# Shaping a nanobody against ribosomal protein bS20

Our target was the small ribosomal subunit protein bS20: MATHRSAEKRDRQNKKRRARNAAVKSQTKTEIKKVLAAVESKDGESSERALKAAVRVIKKAASKGVYHKNNASRKVSRLTRKVAALKKA

And our starting nanobody was this: QVQLVETGGGLVQAGGSLRLSCVASGGTAGVFAMGWFRQAPGKERDFVAGILLSDGTTYYQDSVKGRFTISRDNAKNTVYLQMNSLKPEDTAVYYCKALSLDPYDDPAYYSVWGRGTLVTVSS

Modelled complex:
Amino acid sequence: MATHRSAEKRDRQNKKRRARNAAVKSQTKTEIKKVLAAVESKDGESSERALKAAVRVIKKAASKGVYHKNNASRKVSRLTRKVAALKKA
Amino acid sequence: QVQLVETGGGLVQAGGSLRLSCVASGGTAGVFAMGWFRQAPGKERDFVAGILLSDGTTYYQDSVKGRFTISRDNAKNTVYLQMNSLKPEDTAVYYCKALSLDPYDDPAYYSVWGRGTLVTVSS
Repeated sequence: MATHRSAEKRDRQNKKRRARNAAVKSQTKTEIKKVLAAVESKDGESSERALKAAVRVIKKAASKGVYHKNNASRKVSRLTRKVAALKKA
Repeated sequence: QVQLVETGGGLVQAGGSLRLSCVASGGTAGVFAMGWFRQAPGKERDFVAGILLSDGTTYYQDSVKGRFTISRDNAKNTVYLQMNSLKPEDTAVYYCKALSLDPYDDPAYYSVWGRGTLVTVSS
């Protein structure tokens, strides 16, 4: 039994996974902030472009297990409503 | 709670320049965007310029592009609005606005307004 080598391999894999998940969360927050800033600027075109990018990143994060699917759906729904409200003005 | 203080307003002749400053203080850790709005007499408060603090992405109302520049100093929690080639129609009270998220990943965000600074552009 190579239990020492197996523990080291699991530790390296866990560290790599945590770093990837943190990067995905950070990118997701960045894209959400871009949507919010564009909506505040009253720029409909920038808001729609930012929304499409944010939705793509949020859904990808959910597929990687970084966010639960329900959490990802709420984030998408809230952002979509904010952009839609801008168009009604 | 975040507090915003604007400075730099005043009276200036058409064609002139002014630089506005907005200093954020208090609970600034979650502030991710700041910007400027203006309200001319008898009009609603309109967006002027904004900046995303993490990467410096800027936004401008079409009527001020090329004349106004928003910038930031994250170390001082300050944003600036450099206003060049000022016109009488730029006369307004200018308000700073900040957007803040909860640092514990709470989806709620807040907006906070400053008290405003008057800019008067005479012809």

Let's look at the site, numbering each chain sequentially rather than by an antibody scheme. One helical stretch of the target offered nonpolar Ile32, Leu36, Ala37 and Ala38, flanked by Lys29, Lys33 and Lys34 and followed by Glu40, Ser41 and a short loop. Another carried Leu79 among the positive charges of Lys75, Arg78 and Lys82.

The nanobody met this surface with all three CDR loops and part of its framework. Each variant was made from the best design so far, which I'll call the current lead. All the structures and binding effects here were computed, and none was measured.

## The central helix and its edges

We begin with Phe32Tyr in CDR1, where the phenylalanine rested against the target's Lys33 and Leu36. In this variant, predicted recognition of the target was far poorer than in the current lead. No reliable bound arrangement emerged. Possibly the added hydroxyl was costly to bury in a snug, nonpolar spot.

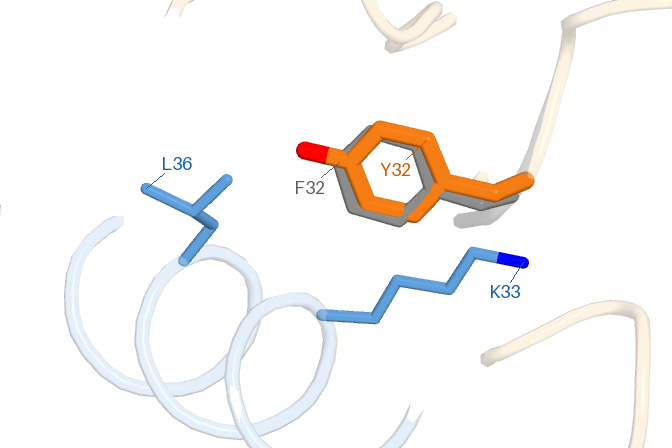
Phe32Tyr is shown with the old side chain in gray, the new one in orange, and the target's Lys33 and Leu36 in blue. Throughout, dashed lines are the polar contacts of just the one model drawn; the discussion ignores those that don't recur across predictions.

Lys97Asn changed a CDR3 lysine that formed a salt bridge with the target's Glu40. The variant's computed affinity, set against the current lead, came out far behind. Its position on the target was uncertain, but a short, neutral asparagine presumably could not replace that charge pair.

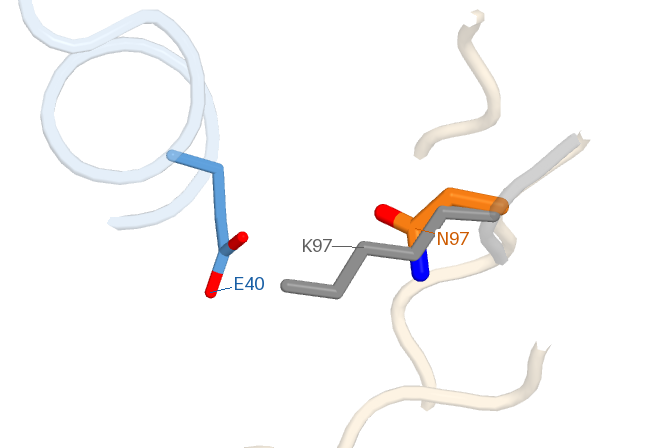
Lys97Asn is overlaid on the earlier design's pose beside the target's Glu40.

Next came Phe32Gln with Tyr109His. The phenylalanine touched the target's Lys33 and Leu36, and the CDR3 tyrosine touched Leu36 and Lys82. The prediction for this pair against the target: strongly unfavorable. There was no trustworthy complex to inspect. Lost nonpolar cover over Leu36 was a plausible cause, though neither swap could be singled out.

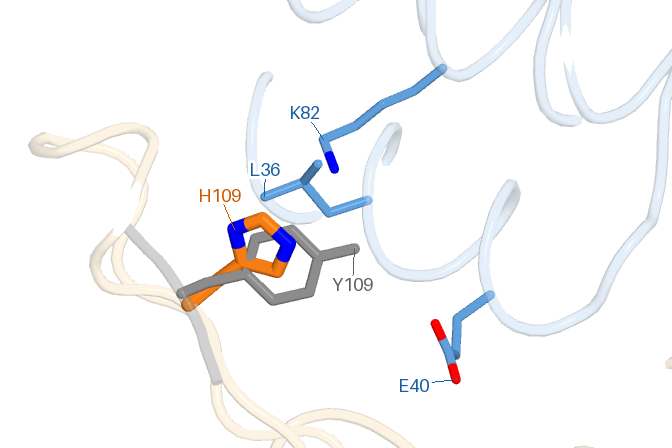
Tyr109His appears with the target's Leu36, Glu40 and Lys82.

Leu101Arg replaced a CDR3 leucine lying against the target's Lys33. Versus the current lead, it was predicted to bind worse. The arginine kept that contact but brought its positive charge close to the lysine's. Repulsion probably spoiled a spot where leucine could simply lean on the lysine's hydrocarbon stem.

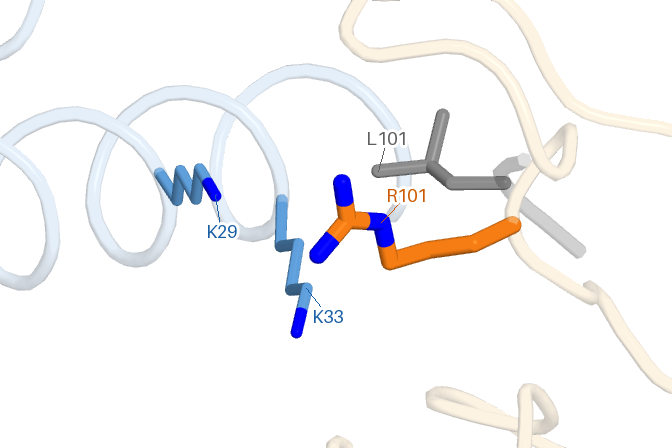
Leu101Arg is seen near the target's Lys29 and Lys33.

Tyr59Val and Leu99Ser came together. The CDR2 tyrosine covered the target's Ala37, Ala38 and Ser41, while the CDR3 leucine met Glu40. Their effect on binding was modelled, and the call was strongly unfavorable. The nanobody could not be placed with confidence. Both side chains had shrunk, so either may have left a gap.

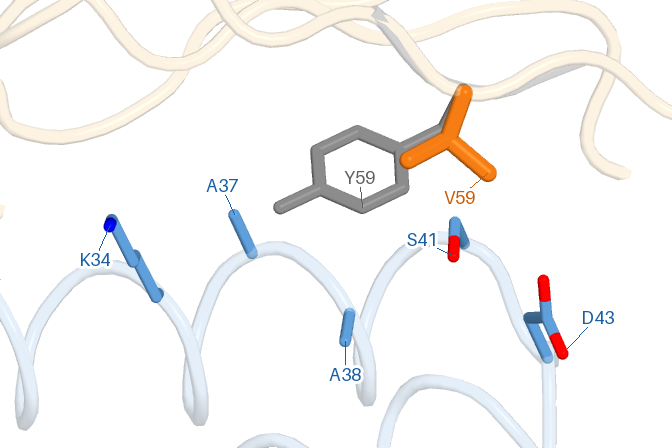
Tyr59Val is laid onto the earlier pose, facing the target's Ala37, Ala38 and Ser41.

Phe32Arg with Tyr109Phe revisited the two rings on the target's Leu36, which also touched Lys33 and Lys82, respectively. The predicted outcome for target engagement was a large loss, with no dependable binding geometry. I'd suspect the arginine beside Lys33, although removing the tyrosine's hydroxyl was never tested alone.

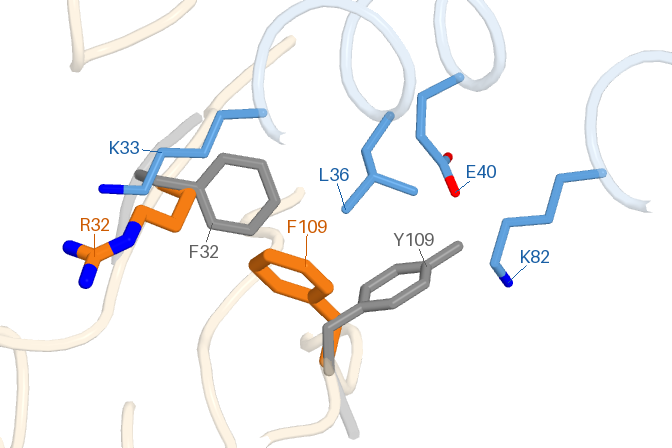
Tyr109Phe and Phe32Arg are superposed on the earlier pose with the target's Lys33, Leu36 and Lys82.

## CDR3 and the basic patch

Now consider Pro107Asp with Tyr109Ala. The proline sat against the target's Arg78, and the tyrosine against Leu36 and Lys82. In this variant, modelled recognition improved over the current lead, and both swaps were carried forward.

The binder's Asp107 formed a salt bridge with Arg78 and touched the target's Ile32 and Lys75, while its Ala109 only grazed Leu36. An acid plausibly suited this positive patch, but the smaller alanine may also have let the loop settle differently.

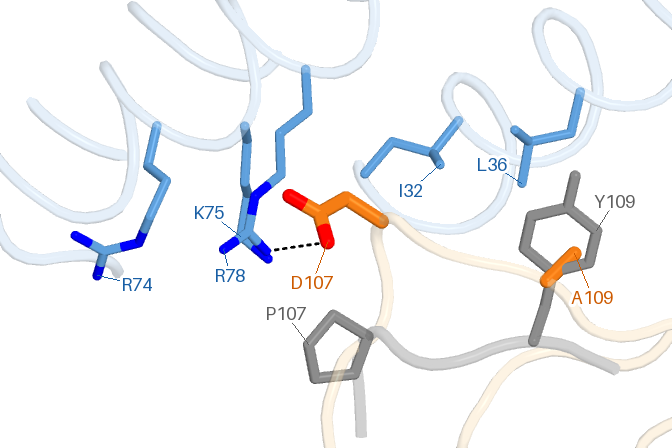
Pro107Asp and Tyr109Ala are shown near the target's Ile32, Leu36, Lys75 and Arg78, with the old binder laid onto the new pose.

## Around the target's Lys33

Phe32Leu exchanged the ring on the target's Lys33 and Leu36 for a branched side chain. Its expected affinity came out far behind the current lead's, and no convincing complex formed. Since leucine is nonpolar too, the size and flat shape of phenylalanine probably mattered.

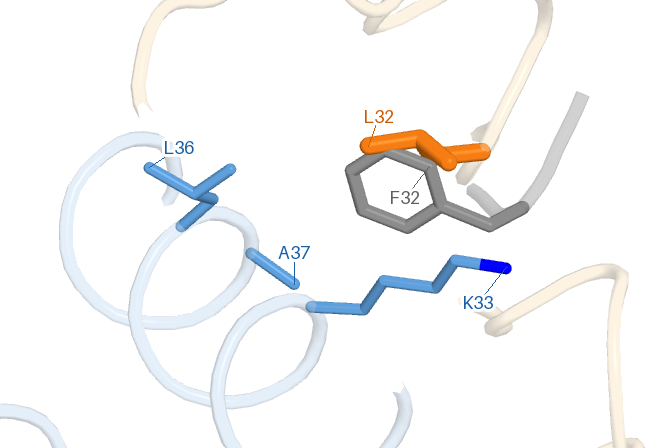
Phe32Leu is drawn with the target's Lys33, Leu36 and Ala37.

Phe32Leu was then paired with Leu52Tyr, altering both that ring and a CDR2 leucine that touched the target's Lys33 and Lys34. The computed verdict: strongly unfavorable, with the placement unresolved. Losing the phenylalanine could have accounted for this alone, so we learned little about the tyrosine.

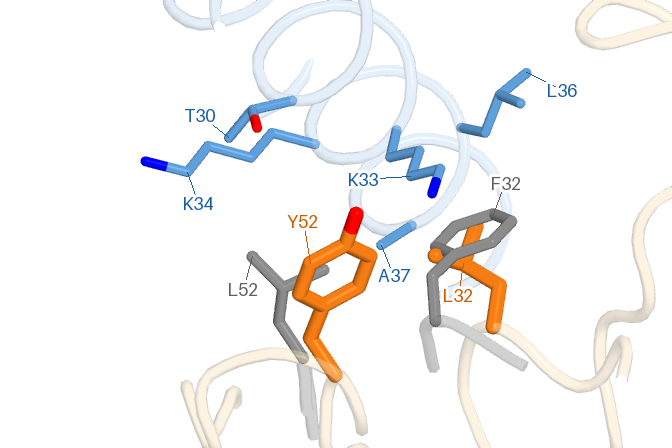
Leu52Tyr and Phe32Leu appear beside the target's Lys33, Lys34 and Leu36.

Another variant combined Phe32Leu, at the same ring, with Asp106Glu. In the current lead, this CDR3 aspartate touched the target's Lys29 and made a salt bridge with Lys75. Versus that lead, the pair was expected to bind far worse. No reliable contacts could be read, and the longer acid evidently did not make up for the missing ring.

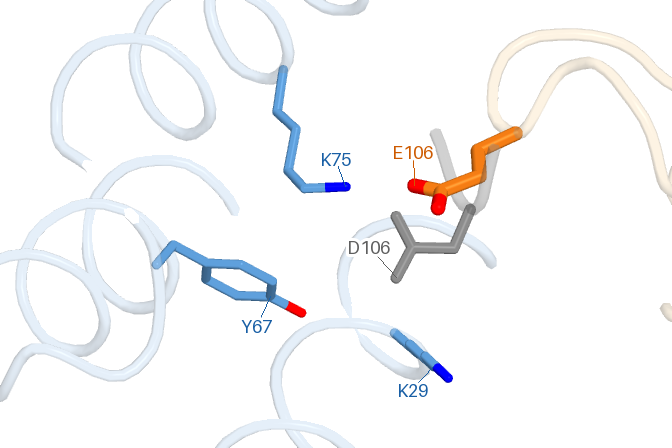
Asp106Glu is shown among the target's Lys29, Tyr67 and Lys75.

Leu101Phe put a ring where leucine met the target's Lys33. Its effect on binding was computed, and the call was neutral, so leucine stayed. The ring kept the Lys33 contact, while the binder's Leu99 reached the target's Leu36 and its Asp107 gained a salt bridge to Lys75. The position seemed to tolerate extra nonpolar bulk without profiting from it.

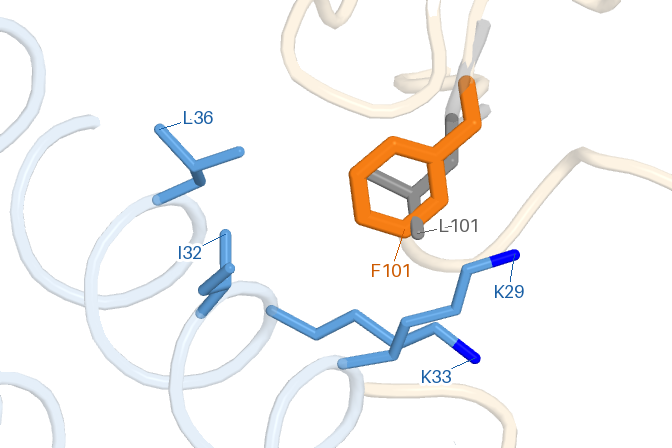
Leu101Phe is seen with the target's Lys29, Ile32, Lys33 and Leu36.

## CDR3 across both helices

Asp107Thr removed the acid that paired with the target's Arg78 and touched its Ile32 and Lys75. The modelled outcome for engagement was an improvement, and this became the current lead.

Threonine lay against Lys75 and Leu79, and the binder's Asp105 now contacted Arg78. Why would giving up a salt bridge help? Perhaps a compact side chain with a methyl group suited Leu79 and the lysine's stem, while neighboring acids still complemented the positive patch.

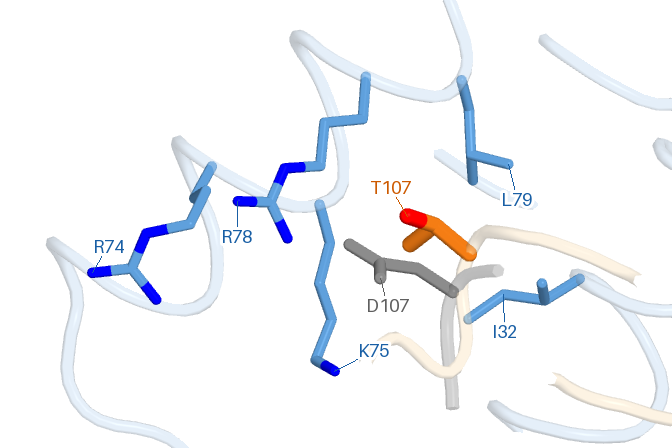
Asp107Thr appears with the target's Lys75, Arg78 and Leu79.

Leu52Val came with Thr107Tyr. Here the leucine touched the target's Lys34, and the threonine touched Lys75 and Leu79. In this variant, predicted recognition was far poorer than in the current lead.

Yet valine retained its contact, and tyrosine reached the target's Ile32, Lys75, Arg78 and Leu79, with a hydrogen bond to Lys75 and a backbone hydrogen bond to Lys82. The binder's Asp55 gained a salt bridge to Lys34, while its Asp105 lost touch with Arg78. The bulky ring may have displaced the loop, but these contacts did not explain so large a drop or show which swap caused it.

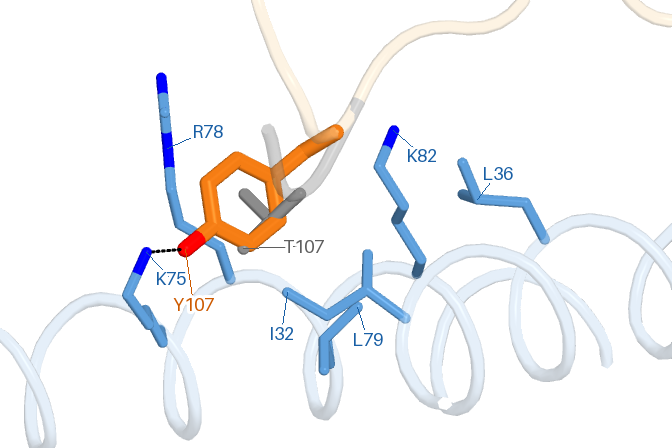
Thr107Tyr is drawn among the target's Ile32, Lys75, Arg78, Leu79 and Lys82.

Leu101Phe returned in the threonine-bearing lead, where the leucine still rested on the target's Lys33. Its computed affinity came out about even with that lead, and the swap was not kept. The ring spread across the target's Lys29, Ile32, Lys33 and Leu36, and the binder's Leu52 regained Lys33. Apparently leucine already supplied what mattered here.

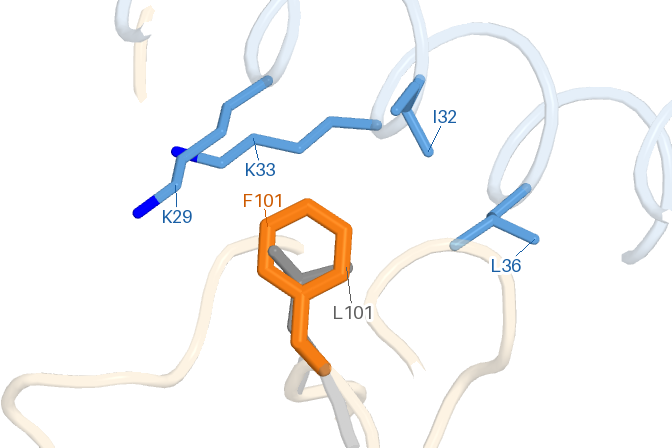
Leu101Phe is pictured beside the target's Lys29, Ile32, Lys33 and Leu36.

Thr107Asn changed only the residue lying on the target's Lys75 and Leu79. The prediction for this swap: unfavorable. Asparagine touched Lys75, Arg78 and Leu79 and hydrogen-bonded to the backbone of Lys75. My reading is that its polar amide fitted this partly nonpolar spot less well than threonine's small, branched side chain.

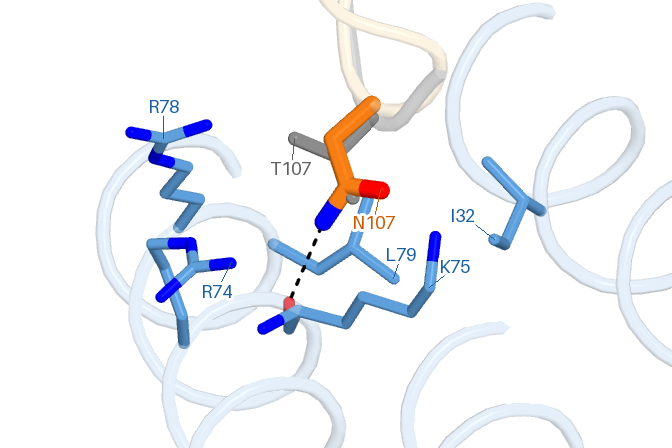
Thr107Asn is shown near the target's Lys75, Arg78 and Leu79.

## Around the target's Ala37

In CDR1, Val31Ile arrived with Ala33Tyr. The valine had no lasting contact with the target, and the alanine just brushed the target's Ala37. Their effect on binding was modelled, and the call was favorable, so both entered the current lead.

The binder's Ile31 still made no steady contact, but its Tyr33 lay over Ala37 and Glu40 and hydrogen-bonded to Ser41. Its Phe37, Phe47 and Tyr59 also gained contacts with the target's Glu40, Lys42 and Asp43, respectively. Filling unused space with tyrosine was a plausible explanation, though neither swap was tested separately.

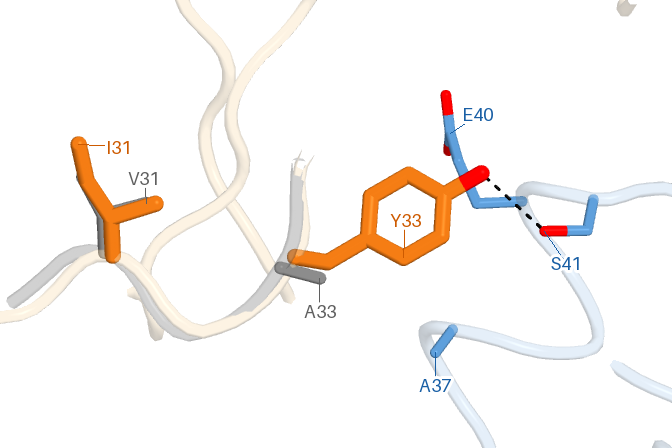
Ala33Tyr and Val31Ile appear with the target's Ala37, Glu40 and Ser41.

Tyr33Leu with Asp106Pro replaced that tyrosine and the aspartate paired with the target's Lys75. The expected outcome for engagement, relative to the current lead, was a loss.

Leucine still met Ala37 and Glu40 but offered Ser41 no hydrogen bond, and proline only skimmed the target's Ile32 and Lys75. The contacts with its Lys42 and Asp43 disappeared too. The missing hydrogen bond, the missing salt bridge or a stiffened loop could each have contributed.

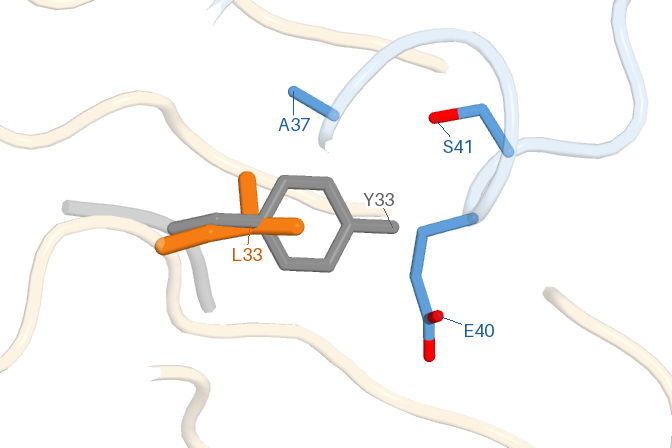
Tyr33Leu is seen facing the target's Ala37, Glu40 and Ser41.

Leu52Phe enlarged the CDR2 residue touching the target's Lys34. Versus the current lead, it was predicted to bind about equally well, and leucine remained. The ring contacted the target's Lys33, Lys34 and Ala37, which suggested room for a larger nonpolar group but little need for one.

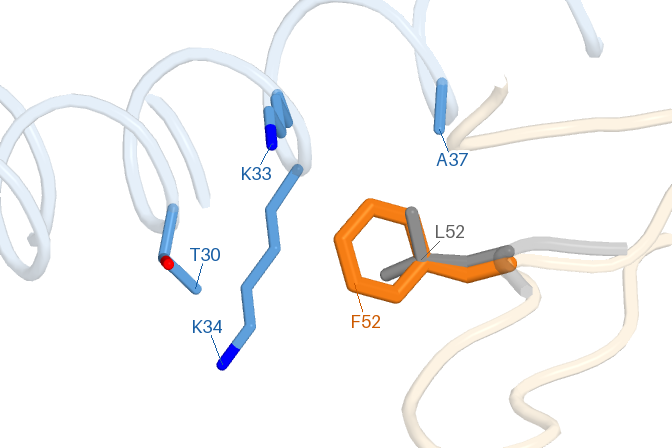
Leu52Phe is drawn beside the target's Lys33, Lys34 and Ala37.

## The interface as a whole

The best design overall carried Val31Ile, Ala33Tyr, Pro107Thr (by way of aspartate) and Tyr109Ala. It was predicted to bind far better than the starting nanobody, and its interface was modelled with confidence.

Its sequence was: QVQLVETGGGLVQAGGSLRLSCVASGGTAGIFYMGWFRQAPGKERDFVAGILLSDGTTYYQDSVKGRFTISRDNAKNTVYLQMNSLKPEDTAVYYCKALSLDPYDDTAAYSVWGRGTLVTVSS

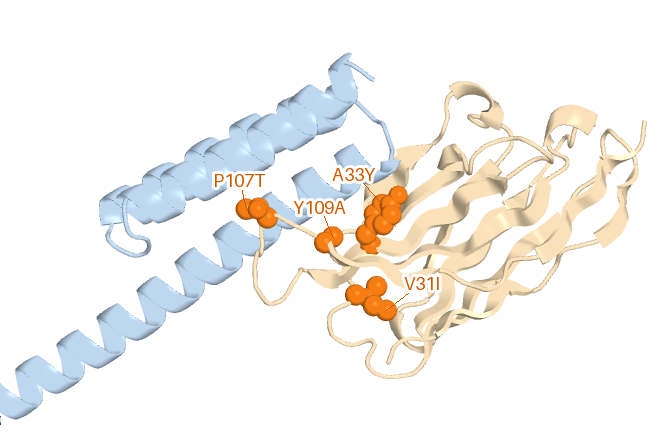
The final complex shows the target in pale blue and the binder in pale orange, with side chains that differ from the start as orange spheres.

So what did this target want from a binder? Along the central helix, the predictions favored phenylalanine at binder position 32, against the target's Lys33 and Leu36, and a positive lysine at 97, paired with Glu40. They also favored designs with tyrosine at 33 reaching Ser41, tyrosine at 59 over the target's alanines, and leucine at 99, although that evidence came from paired swaps. At binder positions 52 and 101, either leucine or phenylalanine served.

At the basic patch, the predictions favored a compact threonine at binder position 107, against the target's Lys75 and Leu79. Beside it in the best design, Asp105 and Asp106 supplied negative partners for Arg78 and Lys75, and position 109 needed no ring.

They argued against replacing the binder's Phe32 even conservatively, removing the charge at 97, putting a positive charge at 101, or using asparagine, and possibly a bulky ring, at 107. Extra contacts alone did not reliably help; the predictions favored side chains whose size and polarity suited their own patch of the target.